# Designing a nanobody against a Nocardia HigA2-like protein

The target was a HigA2-like helix-turn-helix domain-containing protein from Nocardia, and the sequence used may represent just one domain of it. Its binding site combined a helical surface with a neighboring strand and a few loop residues, offering hydrophobic patches, charged side chains and exposed backbone.

Every complex described here was modeled, and every binding outcome is a prediction from those models rather than a measurement.

Target sequence: MSALDLKVRLQFATAIWDRISELELSGVEAAARLGCGSTEITRIKQQKVEGFSVSKLCEWAEKLRLDVDVVFTGPSTDAHAERRHA

Starting nanobody (VHH) sequence: QVQLVESGGGLVQPGGSLRLSCAASGSDISRRAMGWYRQAPGKQRELVAHISTLGITNYADSVKGRFTISRDNAKNTVYLQMNSLKPEDTAVYYCNEARFYLLLRARPRDGGGGSWGQGTQVTVSS

Structure prediction before any mutation:
């Protein structure tokens, strides 16, 4: 698994857990909403993403009614150039 | 409905420090990821720092190592400690719920988005 792939999965897991928290879902309710087991919810919270594809994480974001766009940063060592990824 | 009031901005020389505060009311932010954004004249608003509900932080590359986001859930407040300020940091700074995780932008489909406050002006000039 590439470093970028891992980084994307970790950020998906963070966004999904923050959404579960915003909706005030219990682990059981979140599992039911996502159509998964409570073990998967625990792994999301713990940032243990090796078992989840990006496709699965996208599917779970959809079930939480969360629209997700992937944002790319350009190659730059100059702080002035960092505004392109907003 | 969350109402957000930013404060702590001002005029400083390069290399200076400021601490911004974001006082929230009308809702408990302890279950919300929060972020600091900035907007320079003629530019789009951009995320500079993010803190998750679990305390995981992320920073834009341009501020990494110089800025620190933190939260005090008991005071319903988010902070941005800004050190080693540069002229490029000049902007109006806003806090809001964080929908932007550096490589991802996440938005609730139901049209929910936090209201923006007035912001606080930070000006870094010699």
């Amino acid at each position: 698994m590439s470093a970028l792939d891992l980084k994307v999965r970790l950020q998906f897991a963070t966004a999904i857990w923050d959404r579960i928290s915003e909706l005030e879902l219990s682990g059981v309710e979140a599992a039911a909403r996502l159509g998964c087991g409570s073990t998967e919810i625990t792994r999301i919270k713990q940032q243990k993403v090796e078992g989840f594809s990006v496709s699965k994480l996208c599917e779970w974001a959809e079930k939480l009614r969360l629209d997700v766009d992937v944002v790319f940063t350009g190659p730059s060592t100059d702080a002035h150039a960092e505004r392109r990824h907003a | 409905q969350v109402q957000l009031v930013e404060s702590g901005g001002g005029l400083v020389q390069p290399g200076g420090s400021l601490r911004l505060s974001c006082a929230a009311s009308g809702s408990d932010i302890s279950r919300r990821a929060m972020g600091w954004y900035r907007q320079a004249p003629g530019k789009q608003r951009e995320l500079v720092a993010h803190i998750s509900t679990l305390g995981i932080t992320n920073y834009a590359d341009s501020v990494k190592g110089r800025f620190t986001i933190s939260r005090d859930n008991a005071k319903n407040t988010v902070y941005l400690q800004m050190n080693s300020l540069k002229p490029e940091d000049t902007a109006v700074y806003y806090c809001n719920e964080a929908r932007f995780y550096l490589l991802l932008r996440a938005r609730p489909r139901d049209g929910g988005g936090g209201s923006w406050g007035q912001g606080t002006q930070v000006t870094v000039s010699s």

Residues are numbered sequentially along each chain, not by an antibody scheme. In the starting model, the nanobody's first two binding loops, CDR1 and CDR2, sat around target residues W17, D18, E24, K45 and Q47. Its long third loop, CDR3, lay against the target helix carrying Q11 and paired with the target backbone from R65 to V71. Each variant was built on and compared with the parent sequence, meaning the best design up to that point.

1. For G113Y, predicted binding to the target was higher. This position lies in a run of glycines late in CDR3, and neither glycine nor tyrosine kept a consistent contact with the target, so the contacts do not explain the gain. Replacing a glycine may have restricted a floppy stretch of loop. G113Y became part of the parent sequence.

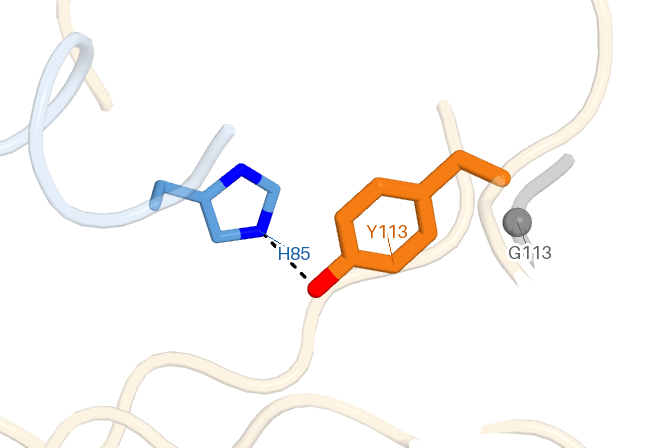
G113Y shown with target H85, with the old side chain in gray, the new one in orange and target residues in blue. Here and below, any dashes link polar atoms that lie close in one sampled model; the description keeps to bonds found in a majority of the models.

2. Once L103R was made, the binder was predicted to grip the target far more loosely than the parent sequence did. The CDR3 leucine had rested against target K7 and Q11, with backbone hydrogen bonds to Q11 and V71. The arginine variant could not be placed reliably on the target, leaving its contacts unknown. A plausible cause was the arrival of a positive charge beside target K7, in a spot suited to nonpolar packing. Leucine stayed.

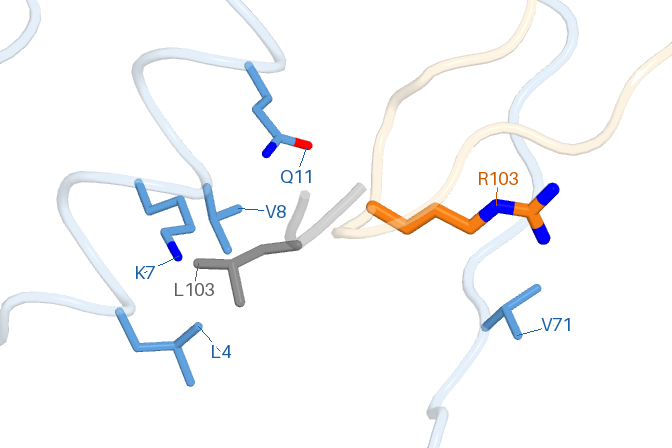
L103R shown with target L4, K7, V8, Q11 and V71.

3. The sequence containing L102G bound the target more tightly in the prediction. This CDR3 leucine had only grazed target Q11 and V71, and glycine just brushed Q11. Elsewhere, binder Y101 gained packing against target D18 and binder P108 against target L66, while binder L103 lost its packing on target Q11. Removing a little-used side chain may have let the loop settle more comfortably. L102G was carried forward.

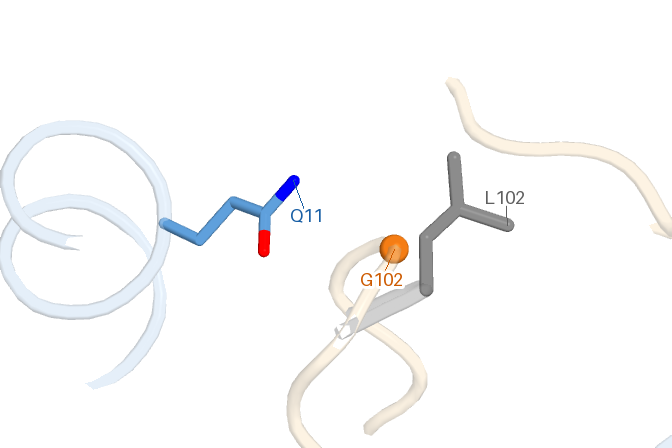
L102G shown with target Q11.

4. For T53I, computed binding was lower. In CDR2, threonine had packed against target D18 and hydrogen-bonded to it through both side chain and backbone. Isoleucine kept the packing and the backbone bond, but had no hydroxyl to offer the carboxylate, which probably explains the decline. The backbone hydrogen bond between binder Y101 and target Q11 also disappeared. Threonine was retained.

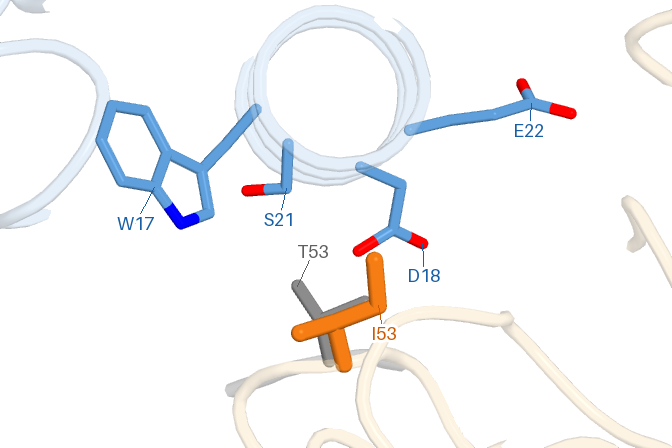
T53I shown with target W17, D18, S21 and E22.

5. With R109Y in place, the binder was expected to hold the target about as tightly as the parent sequence did. This CDR3 arginine had formed salt bridges with target E62 and D67, but also sat near the positive charge of target R65. Tyrosine kept the backbone bond to R65 and lay against target R65, L66 and D67. Broader packing and less repulsion may have offset the lost salt bridges. The substitution was not adopted.

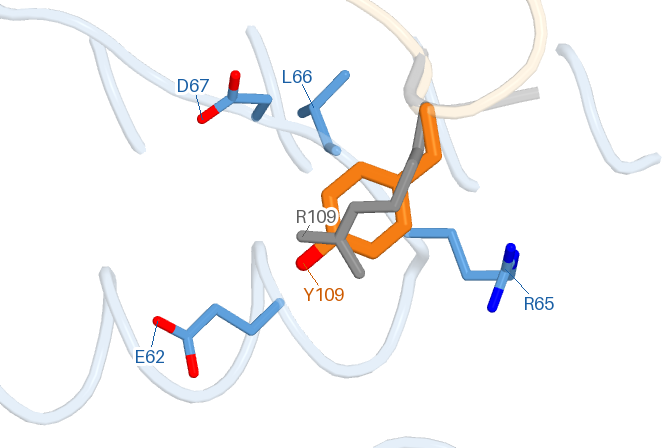
R109Y shown with target E62, R65, L66 and D67.

6. The sequence containing R105K bound with essentially unchanged predicted tightness. At this CDR3 position, both arginine and lysine paired with the backbone of target D69 and leaned on target V71. A backbone bond needs no particular side chain, and lysine preserves the positive charge and long aliphatic stem, so the similar result made chemical sense. The parent sequence kept arginine.

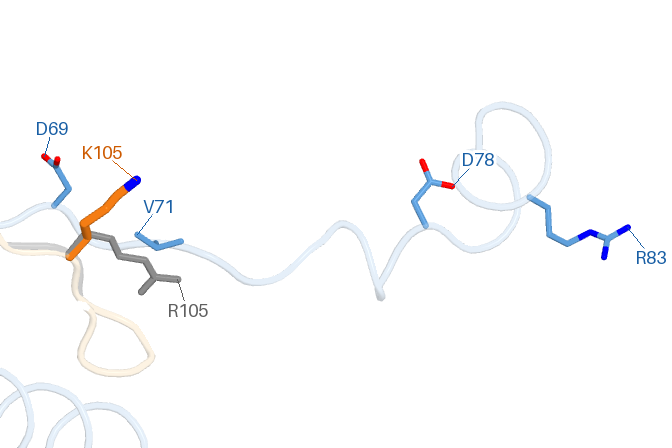
R105K shown with target D69, V71, D78 and R83.

7. For G114L, modeled binding was higher. Like its neighbor at 113, this CDR3 position had no lasting contact with the target before or after the substitution. No direct interaction accounts for the improvement, though it again fits the idea that the glycine run benefited from less freedom. G114L joined G113Y and L102G in the parent sequence.

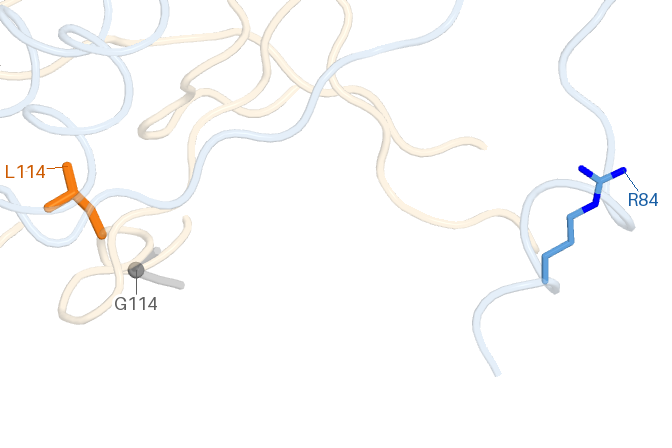
G114L shown with target R84.

8. Once Y101N was made, the predicted grip was looser than that of the parent sequence. The CDR3 tyrosine had stretched along the target helix over Q11, T14, A15 and D18, hydrogen-bonding to D18. The shorter asparagine kept only the packing and backbone bond at Q11. The binder also shifted: its F100 gained contact with target V71, but its R31 lost a backbone bond to target E22 and its A33 came away from target D18. The tyrosine appeared to help seat the whole nanobody, and it stayed.

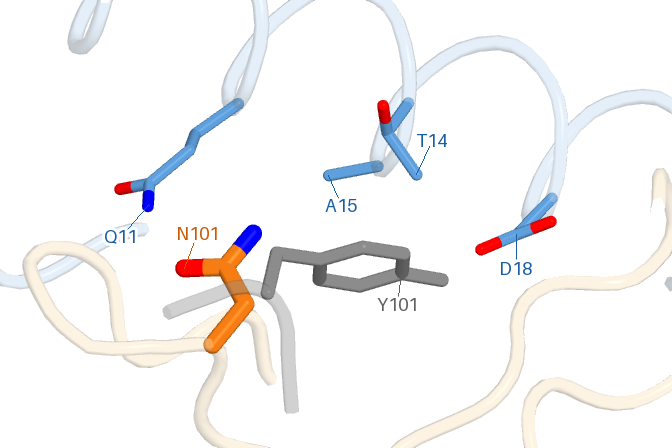
Y101N shown with target Q11, T14, A15 and D18.

9. The sequence containing I56R was predicted to bind about as tightly as the parent sequence. Isoleucine in CDR2 had touched target T14 and Q47, whereas arginine touched only Q47. That such different side chains fared alike suggests a tolerant position next to these polar residues. The substitution was left out.

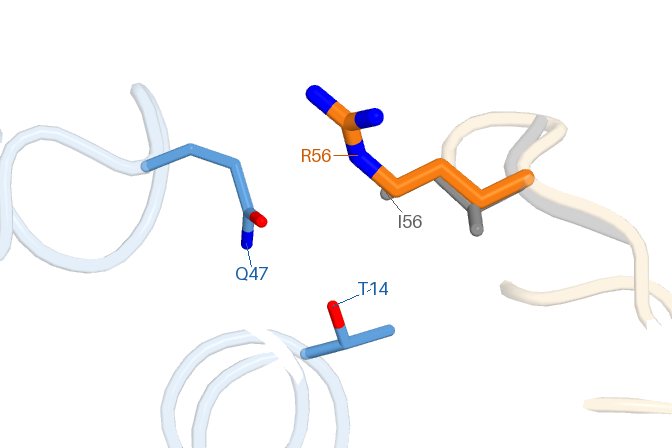
I56R shown with target T14 and Q47.

10. For A106V, predicted binding was steady. Alanine in CDR3 had packed against target L66, and the larger valine reached target V68 as well. Meanwhile, binder Y101 lost both its backbone bond and its packing with target Q11. The local hydrophobic gain may have been canceled by this disturbance elsewhere in the loop. Alanine remained.

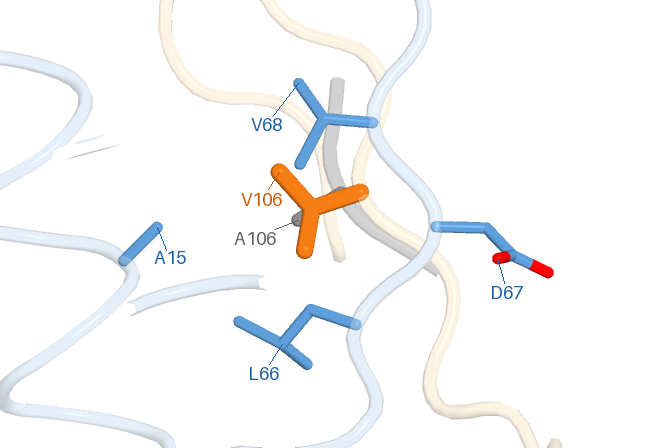
A106V shown with target A15, L66, D67 and V68.

11. With L54Y made, the binder was expected to hold the target more loosely than the parent sequence did. Both leucine and tyrosine at this CDR2 position sat against target W17 and K45, so the local contacts did not reveal the cause. Farther away, binder Y101 lost its packing on target Q11. The bulkier ring may have fitted less well and nudged the rest of the interface. Leucine was kept.

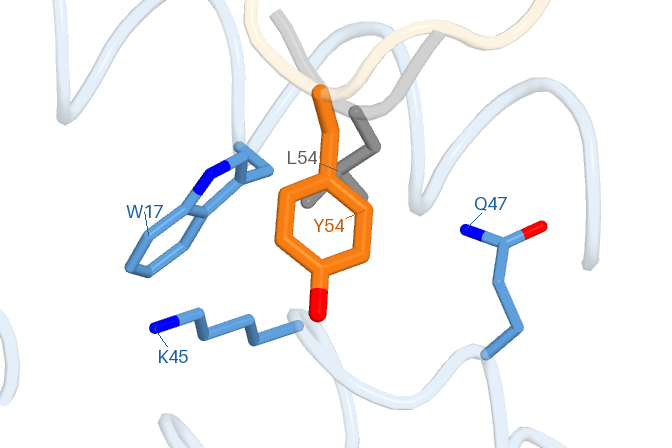
L54Y shown with target W17, K45 and Q47.

12. The sequence containing R99M/L103F bound more tightly in the model. Both positions lie in CDR3. At 99, methionine traded arginine's salt bridge with target E22 for packing against target D18 and L66. At 103, phenylalanine preserved the backbone bonds to target Q11 and V71 and extended the packing from K7 alone to L4, K7 and Q11. New backbone hydrogen bonds linked binder L104 to target Q11 and binder D110 to target R19, while binder R107 lost a salt bridge to target D69. Wider packing is a reasonable explanation, but neither substitution was tested alone, so neither can take the credit. Both entered the parent sequence.

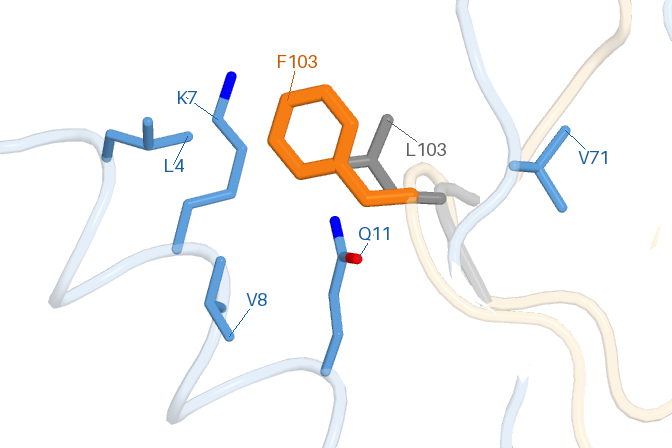
L103F shown with target L4, K7, V8, Q11 and V71.

13. For A33S/S52T, computed binding was lower. Serine at CDR1 position 33 added a hydrogen bond to target D18 while keeping alanine's packing there. At CDR2 position 52, serine had only skimmed target T14 and D18, and threonine packed against T14. Binder T53 also gained contact with target S21. Against these gains, binder I56 and P108 lost their packing on target Q47 and L66, respectively, and binder L104 lost its backbone bond to target Q11. The extra bulk may have unsettled the wider fit, though the two effects could not be separated. The pair was dropped.

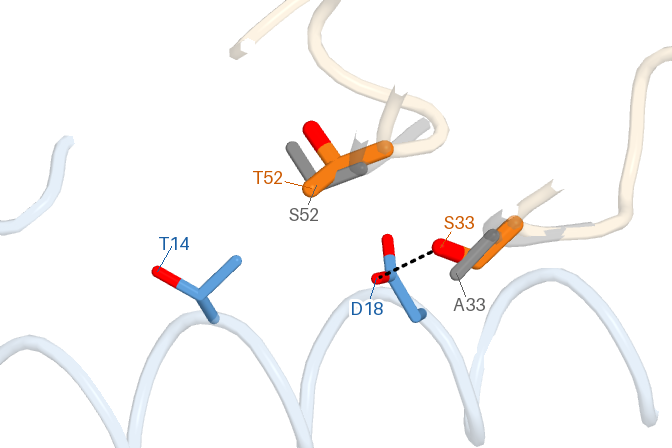
A33S/S52T shown with target T14 and D18.

14. Once F100W/L104F was made, the modeled grip was looser than that of the parent sequence. In CDR3, F100 had rested on target V71, whereas tryptophan made only glancing contact with target E82. At 104, phenylalanine kept leucine's packing on target Q11, F12 and V68 and added A15 and V70, but lost the backbone bond to Q11. Binder L54 also lost contact with target K45, and binder I56 with target Q47. Either enlarged side chain could have disturbed the fit, and neither was carried forward.

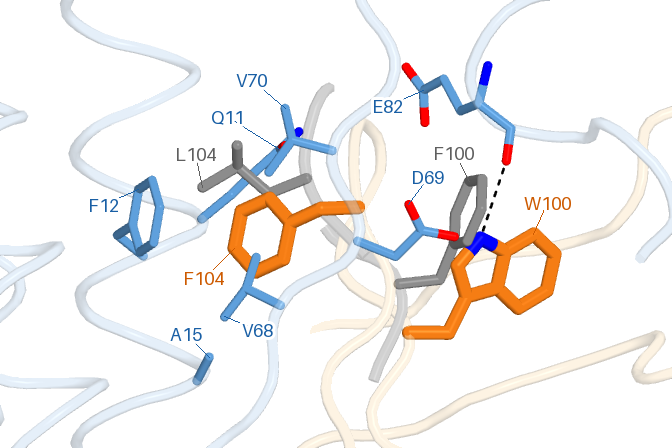
F100W/L104F shown with target Q11, F12, A15, V68, V70 and E82.

15. The sequence containing L104F alone was predicted to bind more loosely. Phenylalanine added target V70 to leucine's contacts with Q11, F12 and V68, and again gave up the backbone bond to Q11. The space between the target's helix and strand seemed to suit leucine better than a rigid ring. L104F was thus enough to weaken predicted binding, although this did not show that F100W was harmless. Leucine stayed.

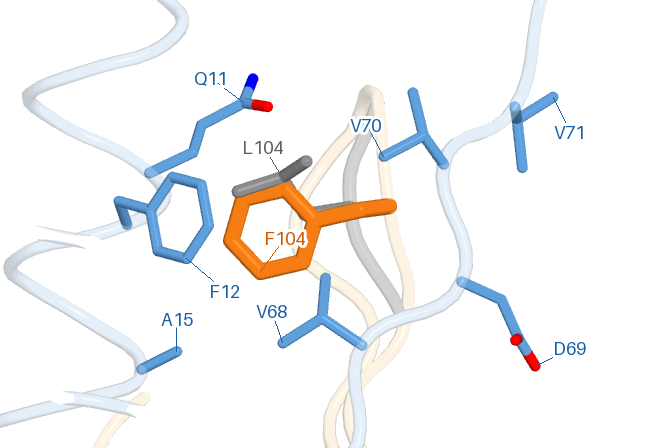
L104F shown with target Q11, F12, A15, V68, D69, V70 and V71.

16. For L54Y, now tried on the parent sequence carrying R99M/L103F, predicted binding was much lower. Tyrosine again met the same target residues as leucine, W17 and K45. Binder P108 gained packing on target R19, but binder T53 lost its packing on target D18, and binder D110 its backbone bond to target R19. These changes do not readily explain so large a drop, but both attempts suggest that tyrosine was accommodated at a cost elsewhere. It was again left out.

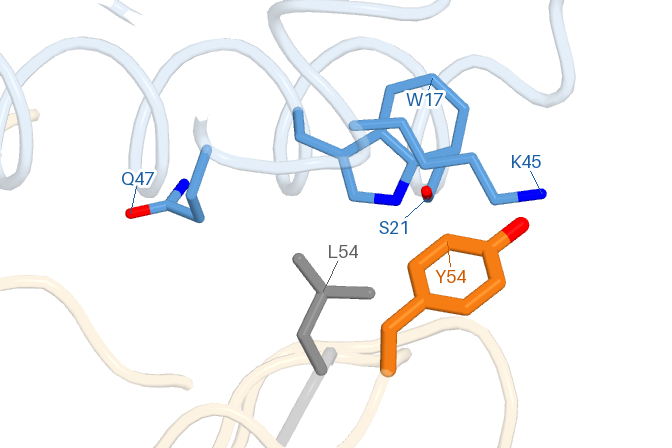
L54Y shown with target W17, S21, K45 and Q47.

17. With M99Y in place, the binder was expected to grip about as tightly as the parent sequence did. Methionine had packed against target D18 and L66, while tyrosine found no consistent partner. Binder A106 also lost contact with target L66, and binder D110 lost its backbone bond to target R19. The contacts leave the even result unexplained, and suggest that methionine's packing was not essential. The parent sequence kept M99.

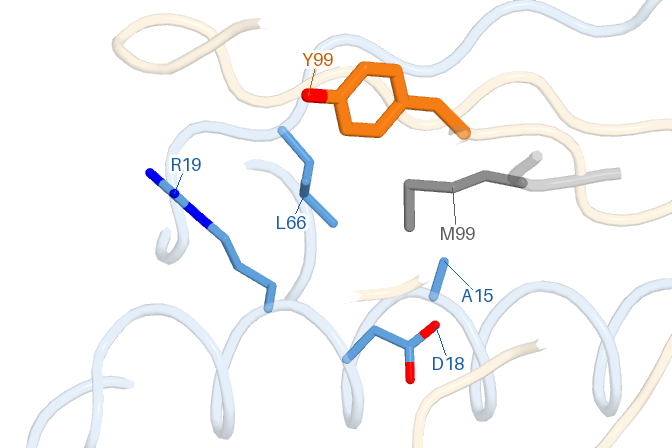
M99Y shown with target A15, D18, R19 and L66.

18. The sequence containing R31K bound with about the same computed tightness. In CDR1, lysine preserved the backbone bond to target E22 but lost arginine's packing on target E24. Binder framework residue E46 gained a hydrogen bond to target H80, and binder I56 lost contact with target Q47. As at position 105, the backbone interaction may have mattered more than the choice of basic side chain. Arginine was retained.

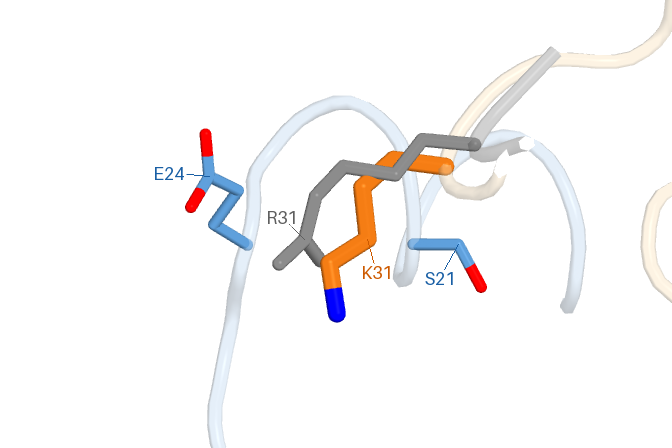
R31K shown with target S21 and E24.

The best design overall was variant 12, which carried R99M/L102G/L103F/G113Y/G114L relative to the start. It was predicted to bind far better than the starting nanobody, and its interface was modeled with confidence.

Final sequence: QVQLVESGGGLVQPGGSLRLSCAASGSDISRRAMGWYRQAPGKQRELVAHISTLGITNYADSVKGRFTISRDNAKNTVYLQMNSLKPEDTAVYYCNEAMFYGFLRARPRDGGYLSWGQGTQVTVSS

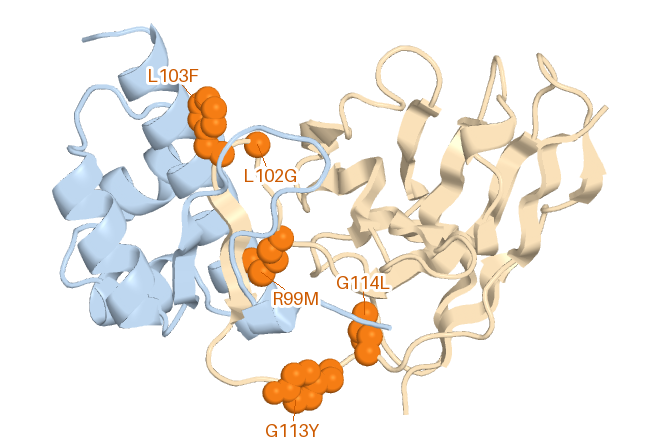
The whole final complex, with the target in pale blue, the binder in pale orange and the side chains that differ from the start as orange spheres.

Taken together, the predictions favored a binder whose CDR3 followed the target strand while covering the adjacent helix. Binder positions 103, 105, 107 and 109 paired backbone to backbone with target V71, D69, D67 and R65, respectively. Along the helix, the preferred binder side chains were a tyrosine at 101, long enough to reach target D18, a hydrophobic residue at 103, and leucine at 104. In CDR2, the models favored a hydroxyl-bearing threonine at 53 for target D18 and a leucine at 54 against target W17 and K45.

The predictions also favored glycine at binder position 102, tyrosine at 113 and leucine at 114, perhaps through loop shape, since these made little or no contact. Binder positions 31, 56, 99, 105, 106 and 109 each tolerated an alternative without clear gain. The changes to avoid were a positive charge at 103, a short side chain at 101, loss of the hydroxyl at 53, aromatic bulk at 54 or 104, and enlarging 33 and 52 together. Extra local contacts did not reliably improve predicted binding, particularly when they came at the expense of hydrogen bonds to target Q11.